# Side-chain swaps in a minibinder against a universal stress protein

The target is a universal stress protein from Paraburkholderia, possibly a single domain of it.

Target sequence: MFTRILTGIDATPDSVAVLAHAIRLARHQKATLLAVSVLMHVPDTLGLGPGFGDPVRIAQTLKDRAQVALARAQDLFILAGVDGHTLIVEAGDRDVASVLLEEGHRWRADLMVLGNHPRHGIERALLGSTTESCLRAADIPILVVPPDHPASG

Starting minibinder, 66 residues: DDDDDEYYQYIVVFRDKDGEFLDIEVMDEDEFDNYDFDKYDNVQIYVLKPNYKGNDVTYSKLERIK

Co-folded model of the target and the binder:
Amino acid sequence: MFTRILTGIDATPDSVAVLAHAIRLARHQKATLLAVSVLMHVPDTLGLGPGFGDPVRIAQTLKDRAQVALARAQDLFILAGVDGHTLIVEAGDRDVASVLLEEGHRWRADLMVLGNHPRHGIERALLGSTTESCLRAADIPILVVPPDHPASG
Amino acid sequence: DDDDDEYYQYIVVFRDKDGEFLDIEVMDEDEFDNYDFDKYDNVQIYVLKPNYKGNDVTYSKLERIK
Repeated sequence: MFTRILTGIDATPDSVAVLAHAIRLARHQKATLLAVSVLMHVPDTLGLGPGFGDPVRIAQTLKDRAQVALARAQDLFILAGVDGHTLIVEAGDRDVASVLLEEGHRWRADLMVLGNHPRHGIERALLGSTTESCLRAADIPILVVPPDHPASG
Repeated sequence: DDDDDEYYQYIVVFRDKDGEFLDIEVMDEDEFDNYDFDKYDNVQIYVLKPNYKGNDVTYSKLERIK
């Protein structure tokens, strides 16, 4: 029986399906759910040069998207009657898996719910490699939600 | 790129006759269009609409449609 479930949220469409699984489980087990969005550092050289890409503006855009995704998660928690919370964590120089594992420990999670989907546009999926890294290092159970193969075009 | 064009997602919340939560489903357009809602009297339906700006994609807040 699980009582404190942590799930990772990003702005991708697949993240909503993972969240729905976490919500069903949290509702049926009367567990508390924490949805975490990890913000990766935006390097100063990300843009097309100083005149095109402002790293601060790019970072704020990514934060705004994460805030919208977590606000959506909060709405779903209310609709499902789940005791749910949201958190944004800036990674700094850490990778996503390290952040999720640290937050899981800090929050005393007894289950993590993660997806296993490639990120769009890059074959090496950050979420897939994040899930793999979590599986190697976690000392609590992990529920991996497989891809549902949604139409991509 | 047309194969990355918008795909609406639908979030469907099923409730019993007393309004208690039964289940939540995420559906793409094909699933939504073919789903038999007539056997359920109490559903709430929300849409997620992608919004494309050049190469970027943003998603709407939940928008209730039923």

The site is mainly helical, with the target's nonpolar Pro13, Val16, Leu76, Leu79 and Ala80 bordered by its Arg24, Arg27, Arg65 and Arg72. All structures and outcomes here are computed predictions, and none was measured. Each round makes swaps in the parent, the best binder so far, and is compared with it.

## Round 1: D23Y+Y46I

Binder Asp23 forms a salt bridge with target Arg24, and binder Tyr46 rests against target Leu79. Together the swaps are predicted to weaken binding sharply, and neither is kept. The variant has no reliable placement. Losing the charge pair, the ring or both could be responsible.

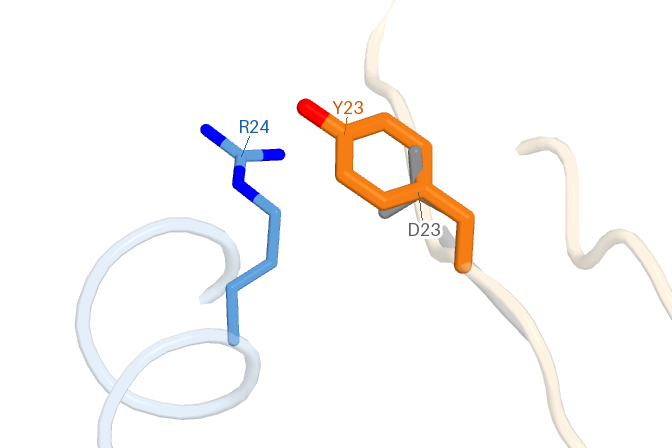
D23Y beside target Arg24, with the old side chain gray, the new one orange and target residues blue. Only one of the repeated predictions is pictured each time, with dashes for its possible hydrogen bonds; the text follows the consensus of the predictions, so the two can differ.

## Round 2: E20D+E25Y

Binder Glu20 grazes target Arg27, while Glu25 pairs with target Arg24. Predicted binding is essentially unchanged, and the parent stays. Neither new residue makes steady contact; binder Ile24 gains packing against Arg24, and Val13 leaves target Leu79. The Glu25 bridge seems dispensable, perhaps because binder Asp23 can pair with the same arginine.

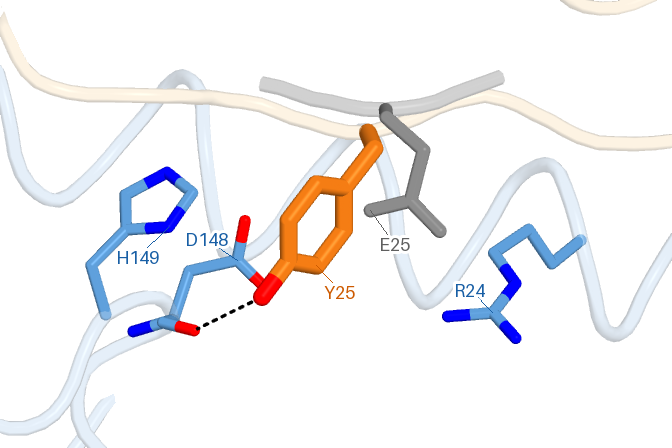
E25Y with target Arg24, Asp148 and His149.

## Round 3: Q44M

Binder Gln44 only brushes target Leu79. The swap brings a predicted loss and is dropped. Methionine might seem a natural neighbor for leucine, but the pose becomes uncertain, leaving no contacts to explain the result.

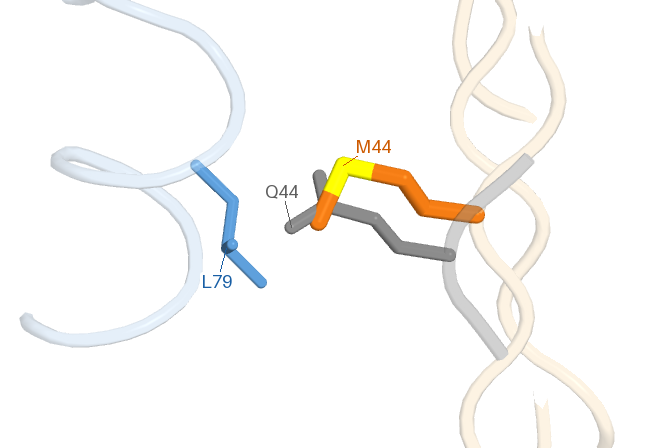
Q44M near target Leu79.

## Round 4: R15V+F21I

Binder Arg15 hydrogen-bonds to the backbone of target Leu79, and Phe21 lies against target Arg27 and Ala80. The modelled interface deteriorates severely, so the parent stands. No dependable pose emerges. Valine cannot donate the side-chain hydrogen bond and isoleucine lacks a flat ring; either could matter.

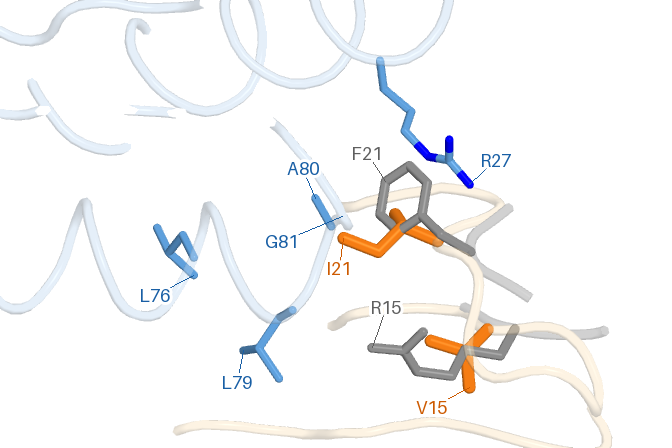
R15V+F21I overlaid on the parent's pose, with target Arg27, Leu76, Leu79, Ala80 and Gly81.

## Round 5: Y46I

The binder's Tyr46, which covers target Leu79, now changes alone. A large predicted loss rules the swap out. The pose is again unresolved, suggesting that a short, branched side chain cannot replace the ring. This swap could by itself account for round 1.

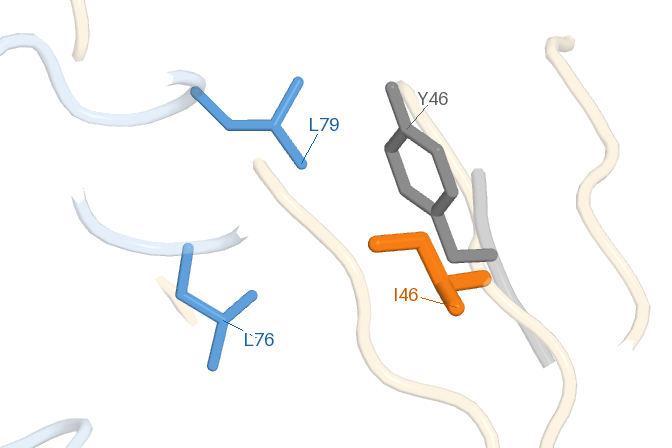
Y46I with target Leu76 and Leu79.

## Round 6: D2S+R15Q

Binder Asp2 has no lasting contact, whereas Arg15 bonds to the target backbone at Leu79. The pair is predicted to be highly damaging and is discarded. With no trustworthy pose, Arg15 is the likelier cause, since glutamine has less reach and no charge, but it is not isolated.

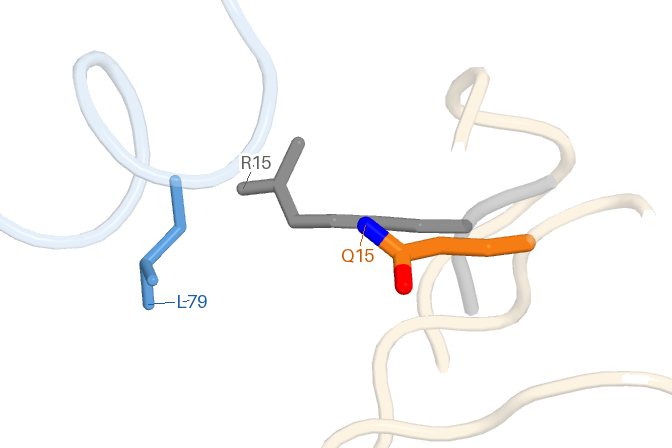
R15Q near target Leu79.

## Round 7: D3K+D4E

Near the binder's N-terminus, Asp3 makes no steady contact and Asp4 skims target Ser152 and Gly153. The swaps are predicted to be tolerated, without displacing the parent. Neither new side chain engages the target, which probably explains why even a charge reversal passes.

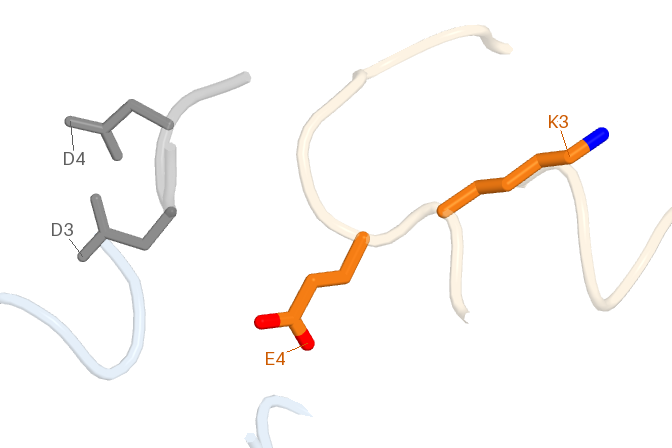
D3K+D4E with the parent overlaid on the new pose and no target residue close enough to draw.

## Round 8: F21L+L22G

Binder Phe21 contacts target Arg27 and Ala80, and Leu22 lightly touches target His28. Predicted binding falls steeply, and both swaps are set aside. The binder cannot be placed with confidence. Ring removal may contribute, as may a flexible glycine in the second strand.

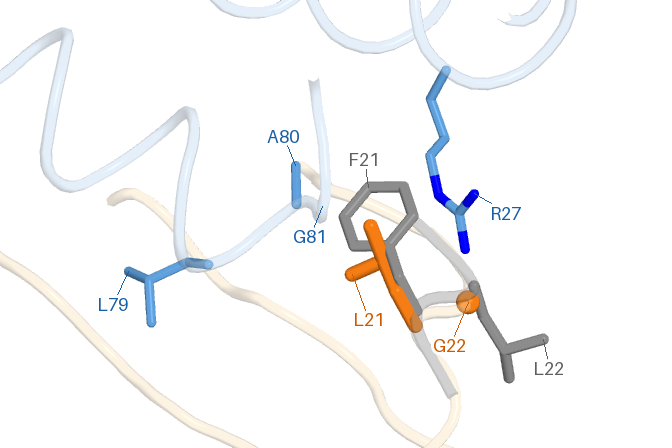
F21L+L22G overlaid on the parent's pose, with target Arg27, Leu79, Ala80 and Gly81.

## Round 9: T58F

Thr58, in the binder's fifth strand, sits against target Arg65. This swap is predicted to strengthen binding and gives the new parent. Phe58 touches both Arg65 and target Ala11, while binder Tyr59 gains target Val16. The ring probably offers the arginine a broader surface than threonine does.

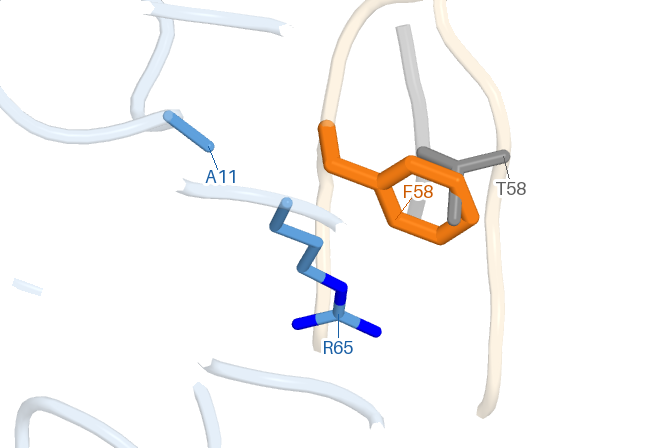
T58F with target Ala11 and Arg65.

## Round 10: Y46F+N55D

Binder Tyr46 meets target Leu79, and Asn55 grazes target His120 and Gly121. The modelled interface improves, and both swaps carry forward. The contacts stay the same, so they do not explain the gain or assign it to either swap. Given round 5, position 46 appears to need its ring but not its hydroxyl.

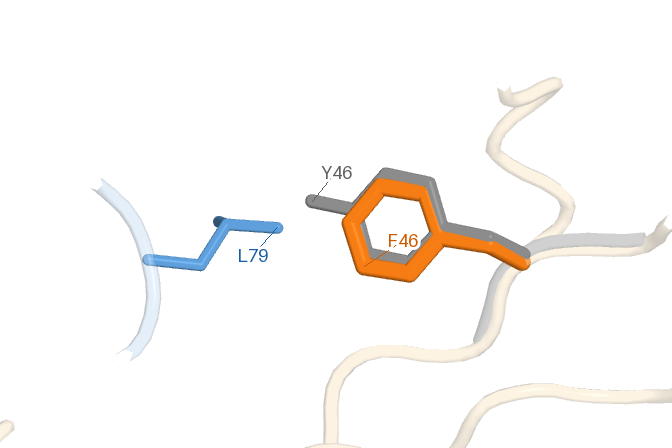
Y46F against target Leu79.

## Round 11: D28S

Loop residue Asp28 of the binder makes glancing contact with target His149. Serine here is predicted to weaken binding and is not retained. It has no steady contact, and binder Asp56 stops packing against target Arg65. That distant change may reflect a small shift in pose.

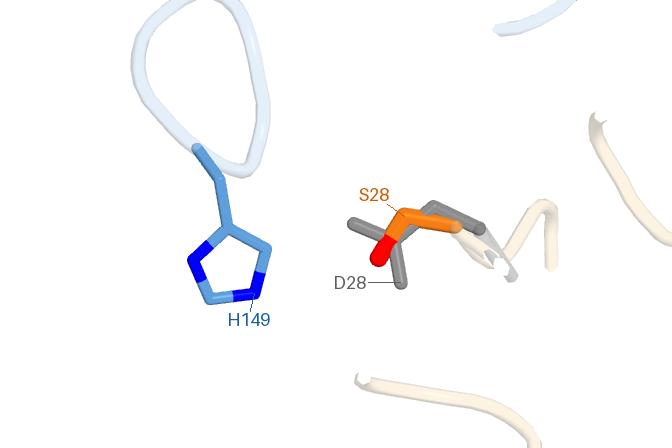
D28S near target His149.

## Round 12: P50V

Pro50 lies in a binder loop without lasting target contact. The result is a heavy predicted loss, leaving the parent in place. Val50 reaches target Pro13, and packing appears at target Ala17, Ala20 and Arg72. However, binder Ile11, Leu48 and Val57 lose target Leu76, Val16 and Pro13, respectively. Proline's rigidity may keep these groups aligned.

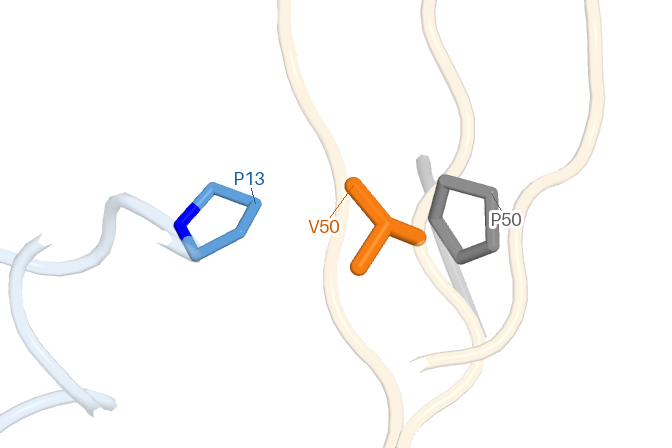
P50V with target Pro13.

## Round 13: E6D+F21W

Binder Glu6 brushes target His149, and Phe21 rests on target Arg27 and Ala80. The combination is predicted to be very damaging and is rejected. Asp6 still brushes His149, while Trp21 adds target Ile23 and Leu79. These extra contacts do not explain the loss, although the larger ring may fit awkwardly.

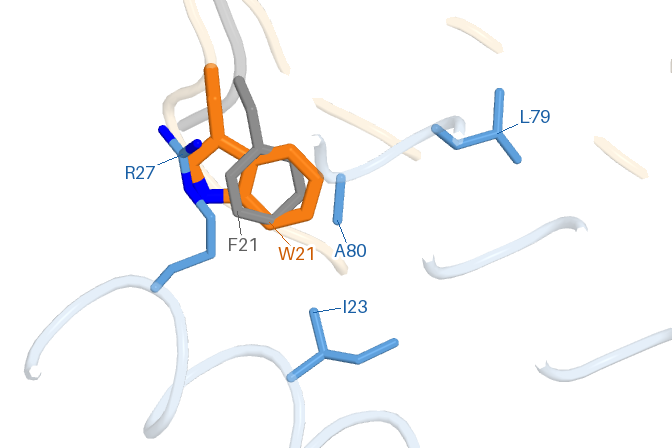
F21W with target Ile23, Arg27, Leu79 and Ala80.

## Round 14: Q9L+F21Y

Binder Gln9 hydrogen-bonds to the backbone of target Pro13, while Phe21 covers target Arg27 and Ala80. The modelled interface deteriorates greatly, and the parent remains. Tyr21 keeps the ring's contacts, but Leu9 can only pack against Pro13. Binder Ile24 loses its backbone bond to target Arg24, and Val57 and Tyr59 lose nonpolar contacts. Either swap could be unsettling the fit.

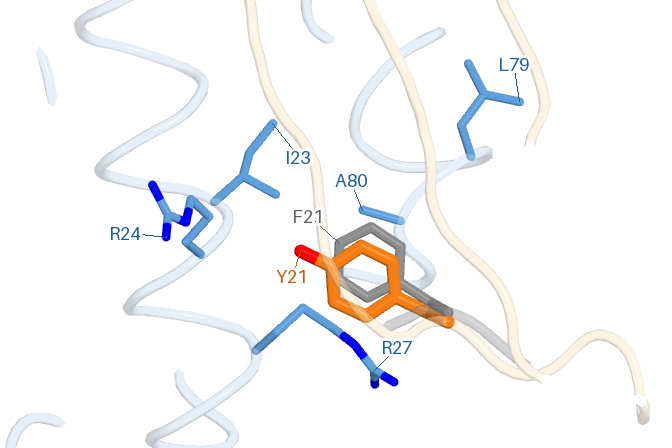
F21Y with target Ile23, Arg24, Arg27, Leu79 and Ala80.

## Round 15: Y59A

Binder Tyr59 spans target Pro13 and Val16, and its backbone bonds to target Arg72. Alanine is predicted to weaken binding substantially and goes no further. Those contacts give way to a bond between backbones at target Ala11. A methyl group presumably leaves the nonpolar patch poorly covered.

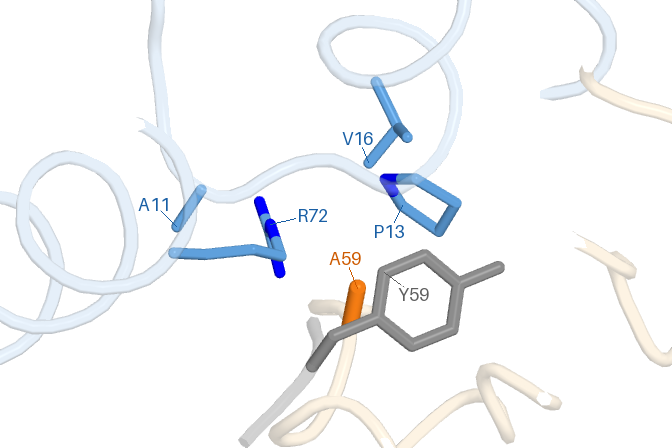
Y59A with target Ala11, Pro13, Val16 and Arg72.

## Round 16: D2S+V26Q

Binder Asp2 has no steady partner, and Val26 sits against target Val16. A major predicted loss follows, so neither swap is adopted. Ser2 remains unengaged, while Gln26 touches target Ala17 instead. Binder Tyr59 leaves Val16, and Ser60 loses its bond to target Arg72. A polar amide on this nonpolar patch is the more plausible cause.

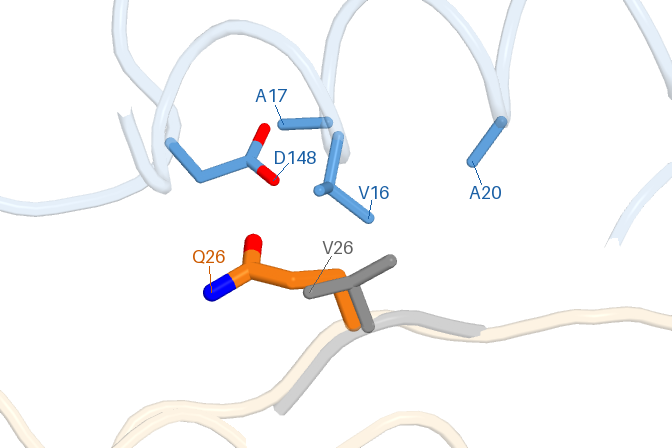
V26Q with target Val16, Ala17, Ala20 and Asp148.

## Round 17: I24T

The backbone of binder Ile24 hydrogen-bonds to target Arg24. Predicted binding drops sharply, and the parent is retained. No reliable pose is found. Threonine has the same backbone groups, so isoleucine's nonpolar bulk probably matters, perhaps by positioning the strand.

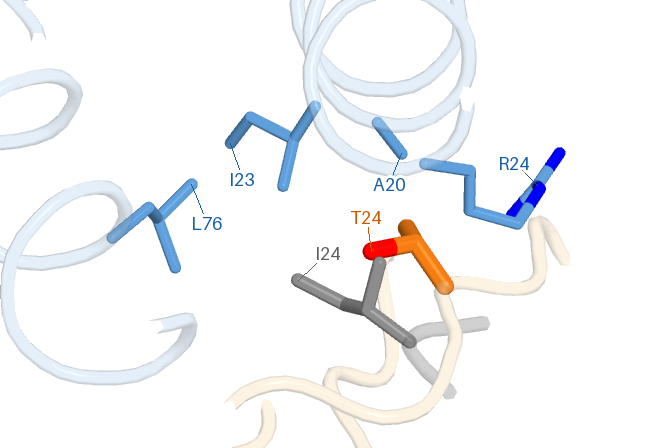
I24T overlaid on the parent's pose, with target Ala20, Ile23, Arg24 and Leu76.

## Round 18: K53D+S60D

Binder Lys53 grazes target Thr61 and Arg65, and the backbone of Ser60 bonds to target Arg72. The pair is predicted to be advantageous and is kept. Asp53 forms a salt bridge with Arg65, and Asp60 preserves the backbone bond. Binder Asp56 loses its packing on Arg65 but still pairs with it. Replacing a like charge with an opposite one plausibly helps, though neither swap is tested alone.

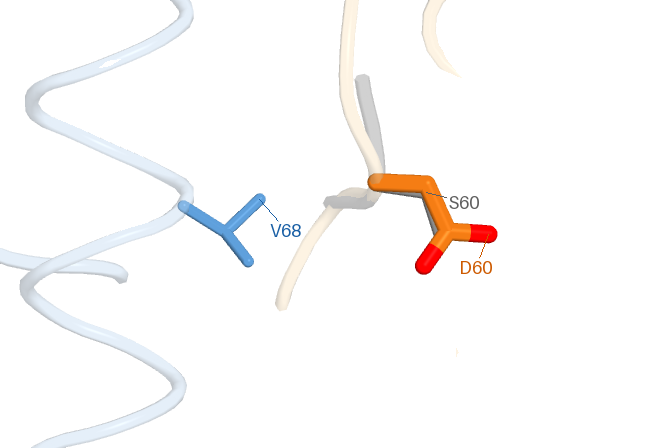
S60D near target Val68.

## The resulting design

The best design carries Y46F+K53D+N55D+T58F+S60D. Its interface is confidently modelled, and its predicted binding is far stronger than that of the starting design.

Final sequence: DDDDDEYYQYIVVFRDKDGEFLDIEVMDEDEFDNYDFDKYDNVQIFVLKPNYDGDDVFYDKLERIK

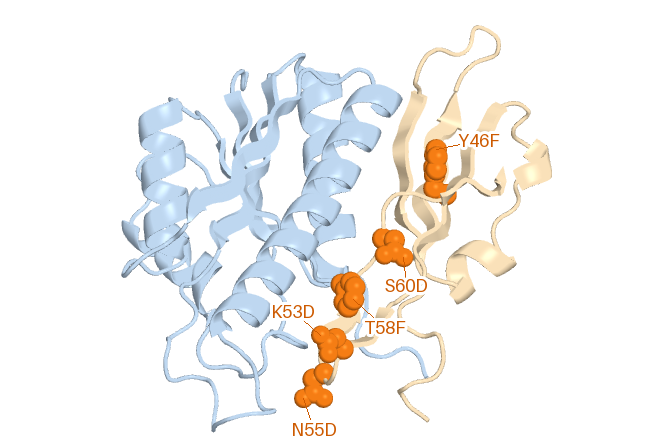
The final complex, with the target pale blue, the binder pale orange and side chains that differ from the start as orange spheres.

## What the target wants

The predictions favor nonpolar cover for target Pro13, Val16 and Leu76, supplied by binder Ile11, Val26, Leu48, Val57, Tyr59 and Leu62. They also favor rings at binder position 46, against target Leu79, and position 58, against target Arg65.

Around this core, the modelled interface uses acids opposite target arginines: binder Asp53 and Asp56 at Arg65, and Asp23 and the apparently replaceable Glu25 at Arg24. Binder Gln9 and Arg15 donate hydrogen bonds to the target backbone, and Phe21 covers target Arg27 and Ala80. Every variant altering these three fares much worse in prediction, though always with a second swap.

The clearest things to avoid are ring loss at binder positions 46 and 59, a smaller polar residue at 24, and replacing Pro50. Q44M and D28S carry lesser predicted costs, and a polar residue at 26 is suspect. Added contacts alone do not ensure a predicted gain, and residues that scarcely touch the target can still matter.